Student: What chemical problem does this site pose for an antibody?

Tutor: The target, a DUF2007 domain-containing protein from Flavobacteriales, mixes oily and charged side chains across a helix, strands and loops. A binder has to cover leucines, isoleucine and valine while accommodating the lysines and acids beside them.

Student: Here is the target sequence: MNQDYILVYEGSLVYSNRIANELISKKINPIVKNTSESARLAGFGIVNEQIIRIFVHLDELVLSKKIIKNLEI

And here is the starting Fv: VH: EVKLEESGGGLVQPGGSMKLSCAASGFLLNIFDMDWVRQSPEKGLEWVAEIRPKMMNYAIHYAESVKGRFTVSRDDSKSSVYLQMNSLRAEDTGIYYCSGDYFEYWGQGTLVTVSA VL: QVVLTQSPGIMSASPGEKVTITCSASSSVRRIYWFQQKPGTSPKLWIYSTSYLDSGVPARFRGSGSGTSYSLTISRMEAEDAATYYCQQLSYSSVTFGGGTKLEIK

The two are predicted to dock like this:
């Protein structure tokens, strides 16, 4: 991950899709990563928890956080 | 409601040590970048340190003026951030603020006075 | 390391006057942030990403600029605008603030 990219959201796939769409509509290009916990929890059997992380460039960081705050999530 | 509250400031002699605490409430700290910023009449606002969340491997950055003397840390389970200050100098005197979520949130500050 | 130089250090303005505070960067930056601080209080984010007003900031405020030259403008000074204003830039490994501009009401 480029060090200039900063985490702005971690959570569900549904909310992450809303956030990414809103950011893109404002011409912000987020990086969206699926960081499944199932690989880390292999000893428990198969649990597919989609934890989605969204990163934005530092130059877009504060604007992105304001956009996310305005969503009812 | 998000709140940040600094504590641990006071009077200390040059060369002494002090540990500041910042307690966060109203949100989980675990995804926020957290910063320490200090303020003095002579220098105004001066950034001191940043500690990134677990997701960014707790990466830490310091202002050059405090490197080697100050250590920032966080305990996400206690919603707290700390600043260990060693080898204190007169120029470290100021109000120390804890700031979160890239300067969206600020505590009230705690005064550190380094004086003989 | 980016150095931010604010001008003027102190200024006074009468009600209704246009106020301009400048922030010059030692090298090009893409975004500048502005904070307002009144005595006895913590700084408040005022203008973010160069030109966006934070929630509750009066519309008479404007942020502008690019490259190494940025400004905060108040179209018509009001008494409540008296405060110290700081500009700021963010980088991945450091944060710098300008020296501040104390704005007083005449």
């Amino acid at each position: 991950m480029n060090q200039d990219y900063i985490l702005v959201y971690e959570g569900s796939l549904v909310y992450s899709n809303r956030i990414a769409n809103e950011l893109i509509s404002k011409k912000i290009n987020p990086i969206v990563k699926n960081t499944s916990e199932s690989a880390r929890l292999a000893g428990f059997g198969i649990v597919n928890e989609q934890i989605i992380r969204i990163f934005v460039h530092l130059d877009e960081l504060v604007l992105s956080k304001k956009i996310i705050k305005n969503l009812e999530i | 409601e998000v709140k940040l509250e600094e504590s641990g400031g006071g009077l200390v002699q040059p060369g002494g040590s002090m540990k500041l605490s910042c307690a966060a409430s109203g949100f989980l700290l675990n995804i926020f970048d957290m910063d320490w910023v200090r303020q003095s009449p002579e220098k105004g606002l001066e950034w001191v340190a940043e500690i990134r969340p677990k997701m960014m491997n707790y990466a830490i950055h310091y202002a050059e003026s405090v490197k080697g003397r100050f250590t920032v840390s966080r305990d996400d389970s206690k919603s707290s951030v700390y600043l260990q200050m060693n080898s204190l100098r007169a120029e470290d005197t100021g109000i120390y603020y804890c700031s979160g979520d890239y300067f969206e949130y600020w505590g009230q500050g705690t005064l550190v006075t380094v004086s003989a | 390391q980016v150095v931010l130089t604010q001008s003027p250090g102190i200024m006074s303005a009468s009600p209704g006057e246009k106020v301009t505070i400048t922030c010059s960067a030692s090298s090009s930056v893409r975004r500048i942030y502005w904070f307002q601080q009144k005595p006895g209080t913590s700084p408040k984010l005022w203008i973010y990403s160069t030109s966006y007003l934070d929630s509750g900031v009066p519309a008479r405020f404007r942020g502008s600029g690019s490259g190494t030259s940025y400004s905060l403008t108040i179209s018509r000074m009001e008494a409540e605008d008296a405060a110290t204003y700081y500009c700021q830039q963010l980088s991945y490994s450091s944060v710098t603030f300008g020296g501040g501009t104390k704005l007083e009401i005449k």

Numbering runs sequentially along each chain. What kind of evidence do we have?

Tutor: All structures and changes in binding are computed, and none is measured. Binder residues carry a VH or VL label; the others belong to the target.

Student: What happens with VH M55V, in CDR-H2?

Tutor: It is predicted to bind more tightly and becomes the current lead. Like the methionine, valine rests against target Leu7 and Arg53, and neighbouring VH Met56 gains contact with Ile6. A shorter, less flexible side chain may help this loop settle against the target's strands.

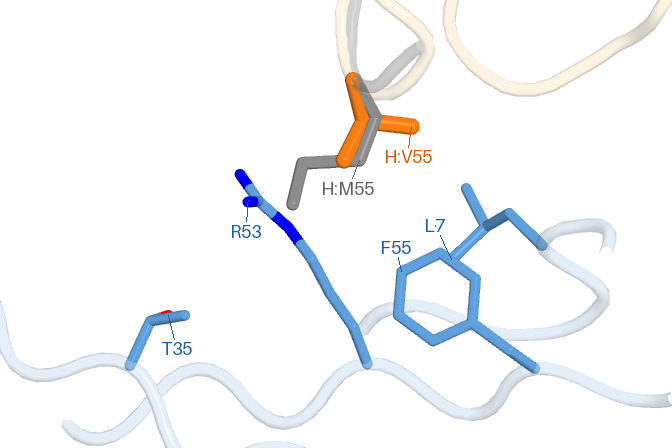
VH M55V near target Leu7, Thr35, Arg53 and Phe55, with the old side chain gray, the new one orange and target residues blue. Each close-up shows one of several predicted models, with close polar atoms joined by dashes; the text follows the consensus of the predictions, so the two can differ.

Student: And VH F32Y + VL L90F, in CDR-H1 and CDR-L3?

Tutor: Predicted affinity rises, so both swaps join the lead. VH position 32 has no lasting target contact with either ring. VL Leu90 reaches only target Leu58, whereas phenylalanine also covers Leu61 and Val62, and VL Tyr92 picks up Ile6. Fuller coverage of that oily patch is a plausible cause, though this pair cannot separate the swaps.

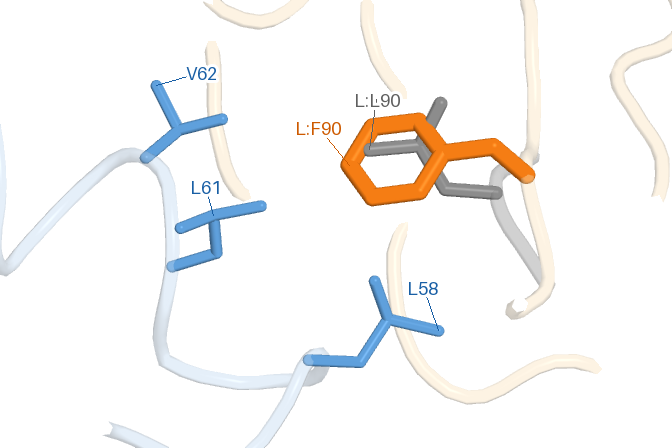
VL L90F with target Leu58, Leu61 and Val62.

Student: How about VH M56L + VL Y92H, in CDR-H2 and CDR-L3?

Tutor: That variant scores far below the current lead. VH Met56 lies against target Ile6 and Phe55, which leucine only grazes. VL His92 hydrogen-bonds to Gln3 but gives up the tyrosine's contact with Ile6, and VH Asp101 loses a salt bridge to Lys69. A new hydrogen bond from VH Arg52 to the Gln3 backbone apparently cannot compensate.

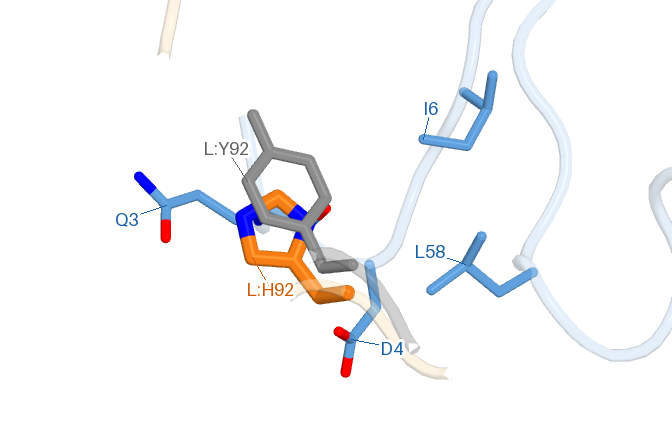
VL Y92H with target Gln3, Asp4, Ile6 and Leu58.

Student: What does VL Y52R do in CDR-L2?

Tutor: It is predicted to be tolerated, with no clear gain, so the lead keeps tyrosine. Both side chains lean on target Leu63. Arginine's hydrocarbon stem can probably stand in for the ring.

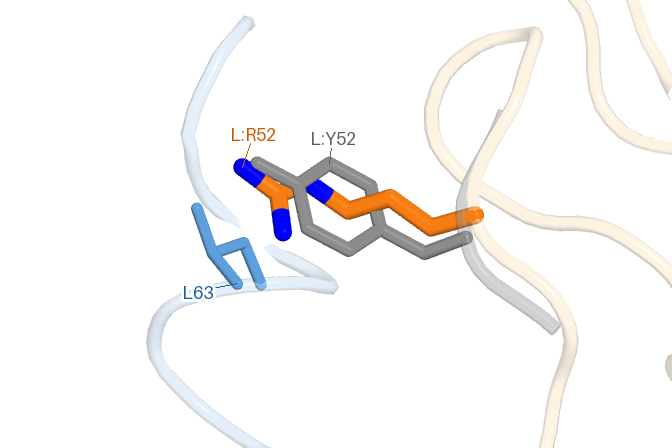
VL Y52R beside target Leu63.

Student: What about VH Y102L + VL S49R, in CDR-H3 and CDR-L2?

Tutor: It is expected to be a much weaker binder. In the lead, VH Tyr102 sits on target Leu61, while VL Ser49 just brushes Val62 and Leu63. The variant cannot be placed reliably, so its contacts are unknown. Losing the ring or crowding an arginine against the oily helix could each be responsible.

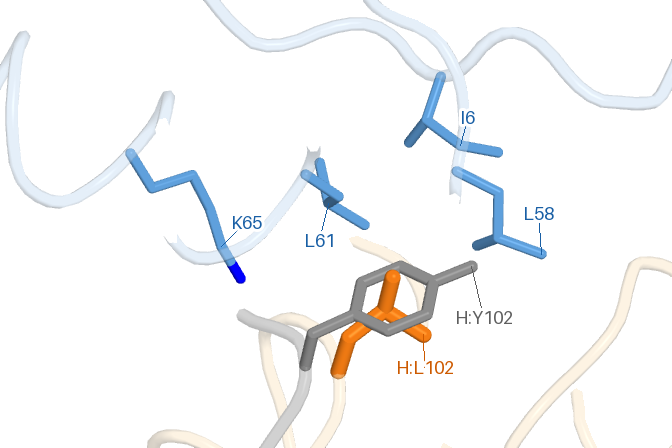
VH Y102L with target Ile6, Leu58, Leu61 and Lys65.

Student: And VH Y102R + VL Y92F?

Tutor: Predicted affinity falls sharply. VH Arg102 still meets target Leu61, and VL Phe92 keeps Gln3 but loses Ile6. VH Met56 also leaves Ile6, and the bridge from VH Asp101 to Lys69 disappears. A positive charge near the target's lysines may be unwelcome, or either tyrosine's hydroxyl may matter; we cannot assign the blame.

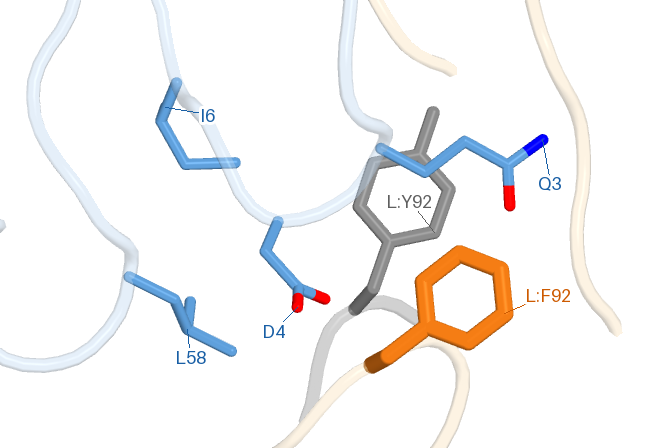
VL Y92F with target Gln3, Asp4, Ile6 and Leu58.

Student: What does VL Y92H do alone?

Tutor: It is predicted to bind more weakly. Histidine again hydrogen-bonds to target Gln3 and misses Ile6, while VH Met56 loses both Ile6 and Phe55. The larger tyrosine may help hold the two chains in a position that suits these strands.

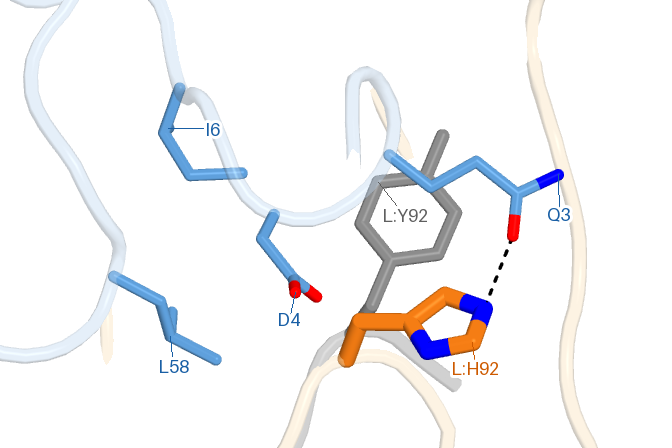
VL Y92H with target Gln3, Asp4, Ile6 and Leu58.

Student: And VH M56L alone?

Tutor: It scores below the lead. Leucine keeps target Ile6 but not Phe55, and VL Tyr92 slips off Ile6. Methionine's long, unbranched chain probably reaches across this surface better. Each swap thus has its own predicted cost, consistent with the larger drop when they are combined.

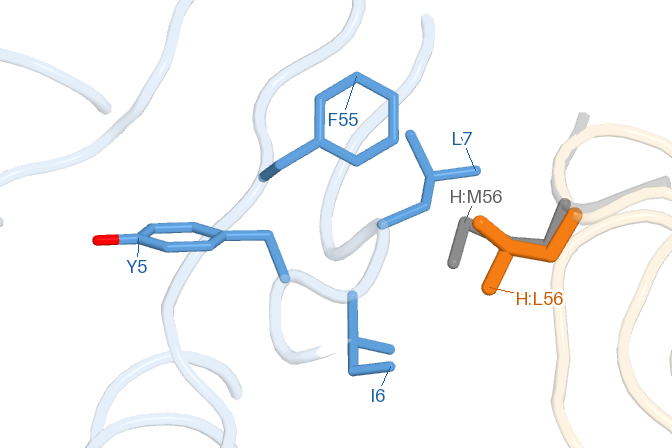
VH M56L with target Tyr5, Ile6, Leu7 and Phe55.

Student: How does VH I31S fare in CDR-H1?

Tutor: Predicted affinity is essentially unchanged, and the lead stays. Isoleucine touches target Leu7 and Glu10, whereas serine makes no persistent contact. That suggests these contacts contribute little.

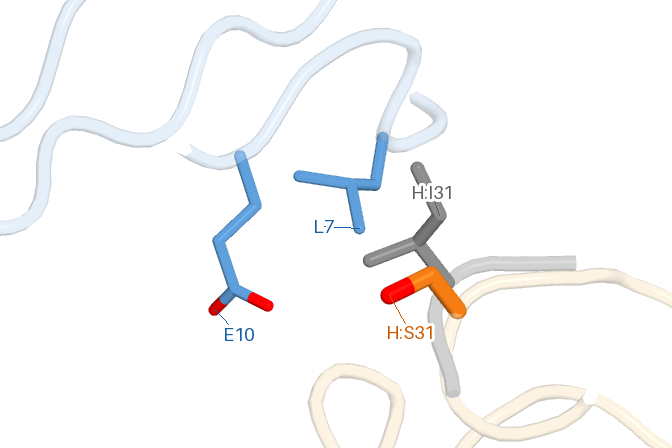
VH I31S with target Leu7 and Glu10.

Student: What about VL F90L + VL Y92P?

Tutor: The pair is predicted to be damaging. Back at leucine, VL position 90 retains target Leu58 but releases Leu61 and Val62. Proline touches Asp4 in place of Gln3 and Ile6, and VH Met56 loses Ile6 too. Less oily surface seems to be covered, although proline could also reshape the loop.

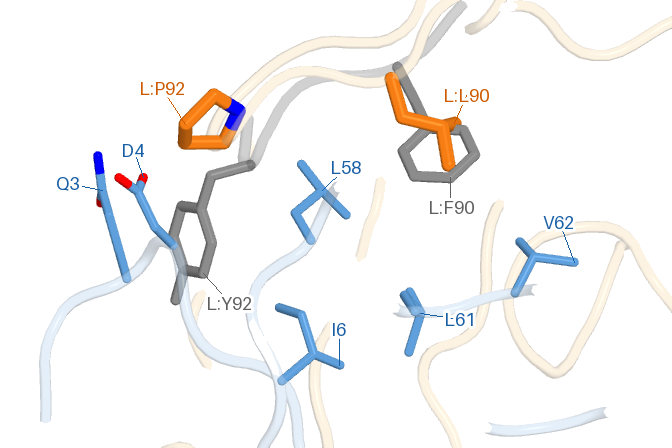
VL F90L + VL Y92P with target Gln3, Asp4, Ile6, Leu58, Leu61 and Val62.

Student: What happens with VL R30K, in CDR-L1?

Tutor: It is predicted to bind far more weakly. Lysine still touches target Asp59, but the arginine's salt bridge is gone, and both VH Met56 and VL Tyr92 lose Ile6. Arginine's longer reach and flat guanidinium group, well suited to a carboxylate, may anchor the whole pose. Keeping the charge is apparently not enough.

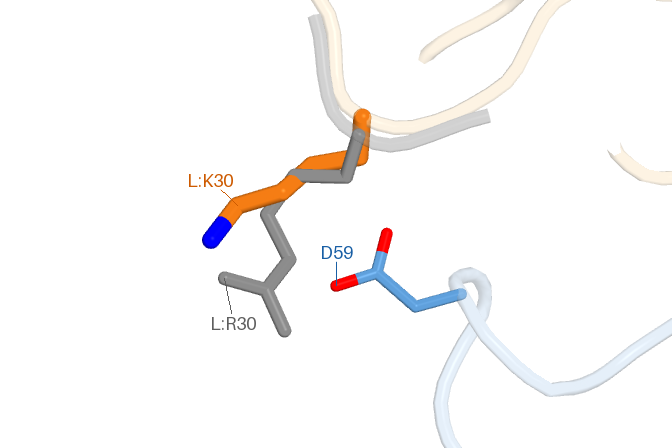
VL R30K beside target Asp59.

Student: And VH V55T + VL Y92K?

Tutor: It is expected to be a weaker binder. Threonine, valine's polar lookalike, keeps target Leu7 but loses Arg53. Lysine moves to Asp4, away from Gln3 and Ile6, without forming a salt bridge. VH Arg52 gains a hydrogen bond to the Gln3 backbone, but VH Ile31 leaves Leu7 and VH Met56 leaves Phe55. Either swap could be loosening the fit on the strands.

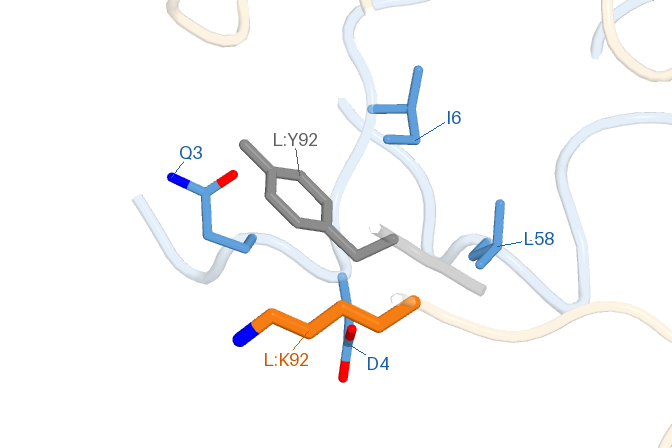
VL Y92K with target Gln3, Asp4, Ile6 and Leu58.

Student: What about VL S91T + VL S93N, in CDR-L3?

Tutor: This variant scores above the lead and replaces it. VL position 91 only skims target Leu58, before and after, and position 93 has no stable contact either way. Between them, VL Tyr92 gains a hydrogen bond to Gln3 and gives up Ile6, so that particular Ile6 contact looks dispensable. The swaps may adjust the loop's shape, but their own contacts do not explain the gain.

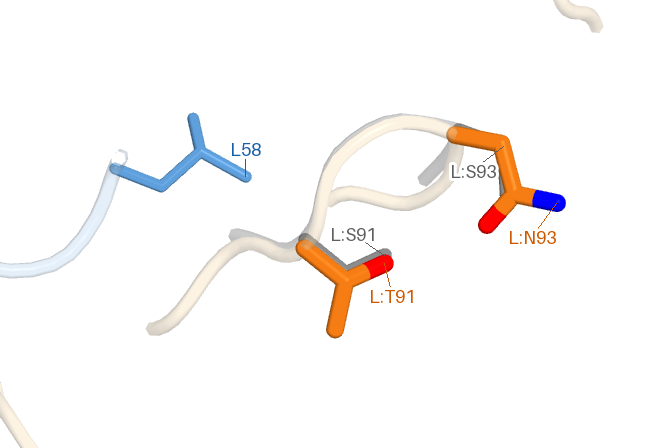
VL S91T + VL S93N near target Leu58.

Student: How does VH M56L + VL Y92H behave on this new lead?

Tutor: Predicted affinity falls steeply again. VH Met56 spans target Ile6, Leu7 and Phe55, whereas leucine merely brushes Phe55. VL His92 keeps a hydrogen bond to Gln3 and adds one to Asp4, and VH Tyr102 gains Ile6, but VL Phe90 loses Val62. Extra polar contact at the edge seems a poor trade for hydrophobic packing.

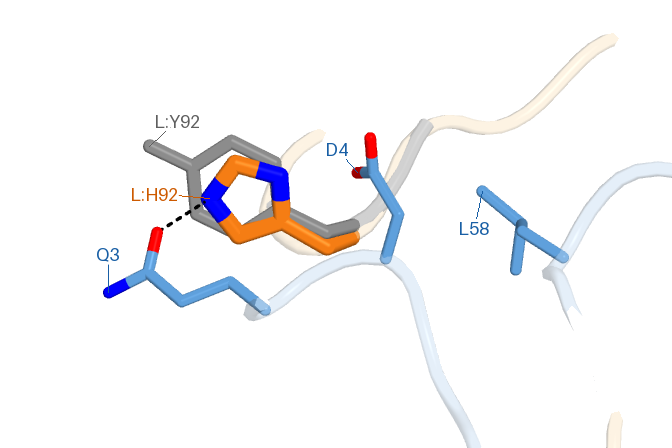
VL Y92H with target Gln3, Asp4 and Leu58.

Student: And VH I31V + VH D101E, in CDR-H1 and CDR-H3?

Tutor: It is predicted to bind more weakly, so the lead stands. Valine preserves the contacts with target Leu7 and Glu10. Aspartate bridges both Lys65 and Lys69, but the longer glutamate holds only Lys65. VH Met56 also loses Ile6, and VL Phe90 loses Val62. Since VH position 31 tolerates serine in the earlier lead, glutamate is the likelier cause, though it is not tested alone.

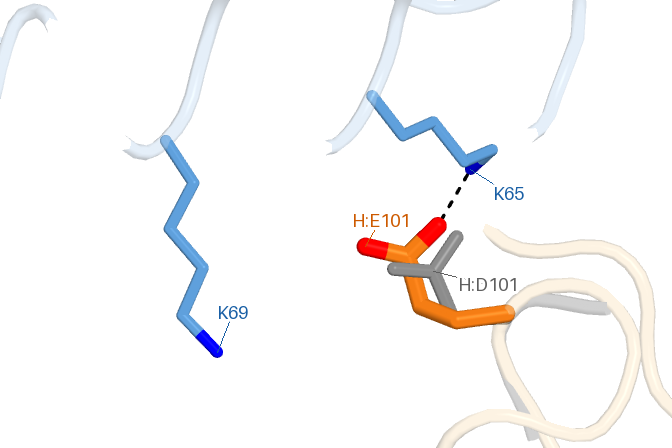
VH D101E with target Lys65 and Lys69.

Student: Which design comes out best overall?

Tutor: The one carrying VH F32Y + VH M55V + VL L90F + VL S91T + VL S93N. It is predicted to bind far more tightly than the start, with a confidently modelled interface.

Its sequence is: VH: EVKLEESGGGLVQPGGSMKLSCAASGFLLNIYDMDWVRQSPEKGLEWVAEIRPKVMNYAIHYAESVKGRFTVSRDDSKSSVYLQMNSLRAEDTGIYYCSGDYFEYWGQGTLVTVSA VL: QVVLTQSPGIMSASPGEKVTITCSASSSVRRIYWFQQKPGTSPKLWIYSTSYLDSGVPARFRGSGSGTSYSLTISRMEAEDAATYYCQQFTYNSVTFGGGTKLEIK

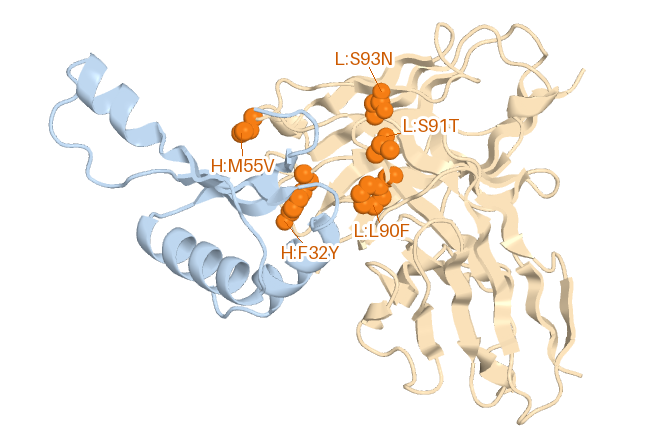
The whole final complex, with the target pale blue, the binder pale orange and side chains that differ from the start as orange spheres.

Student: So what does this target want from a binder?

Tutor: The predictions favor hydrophobic coverage flanked by precisely placed charges. On the target's strands, around Ile6, Leu7 and Phe55, they favor compact VH Val55 beside long, flexible VH Met56. Over Leu58, Leu61 and Val62, the best design places aromatic VL Phe90 and VH Tyr102, though neither is tested alone. VL Tyr33 and framework VL Tyr48 add cover along the helix, and VL Tyr92 meets Gln3.

Among the charges, the predictions favor VL Arg30 against target Asp59 and probably the short VH Asp101 between Lys65 and Lys69. VH Glu104 and VL Asp54 also pair with the helix's lysines, and VL Arg31 with Glu60, but those positions are never varied.

VH position 31 and VL position 52 appear to have some freedom. The swaps to avoid are lysine at VL 30, leucine at VH 56 and histidine at VL 92, and every variant that replaces VL Tyr92 or VH Tyr102 scores lower. Here, a similar side chain or an added hydrogen bond does not guarantee that predicted affinity holds.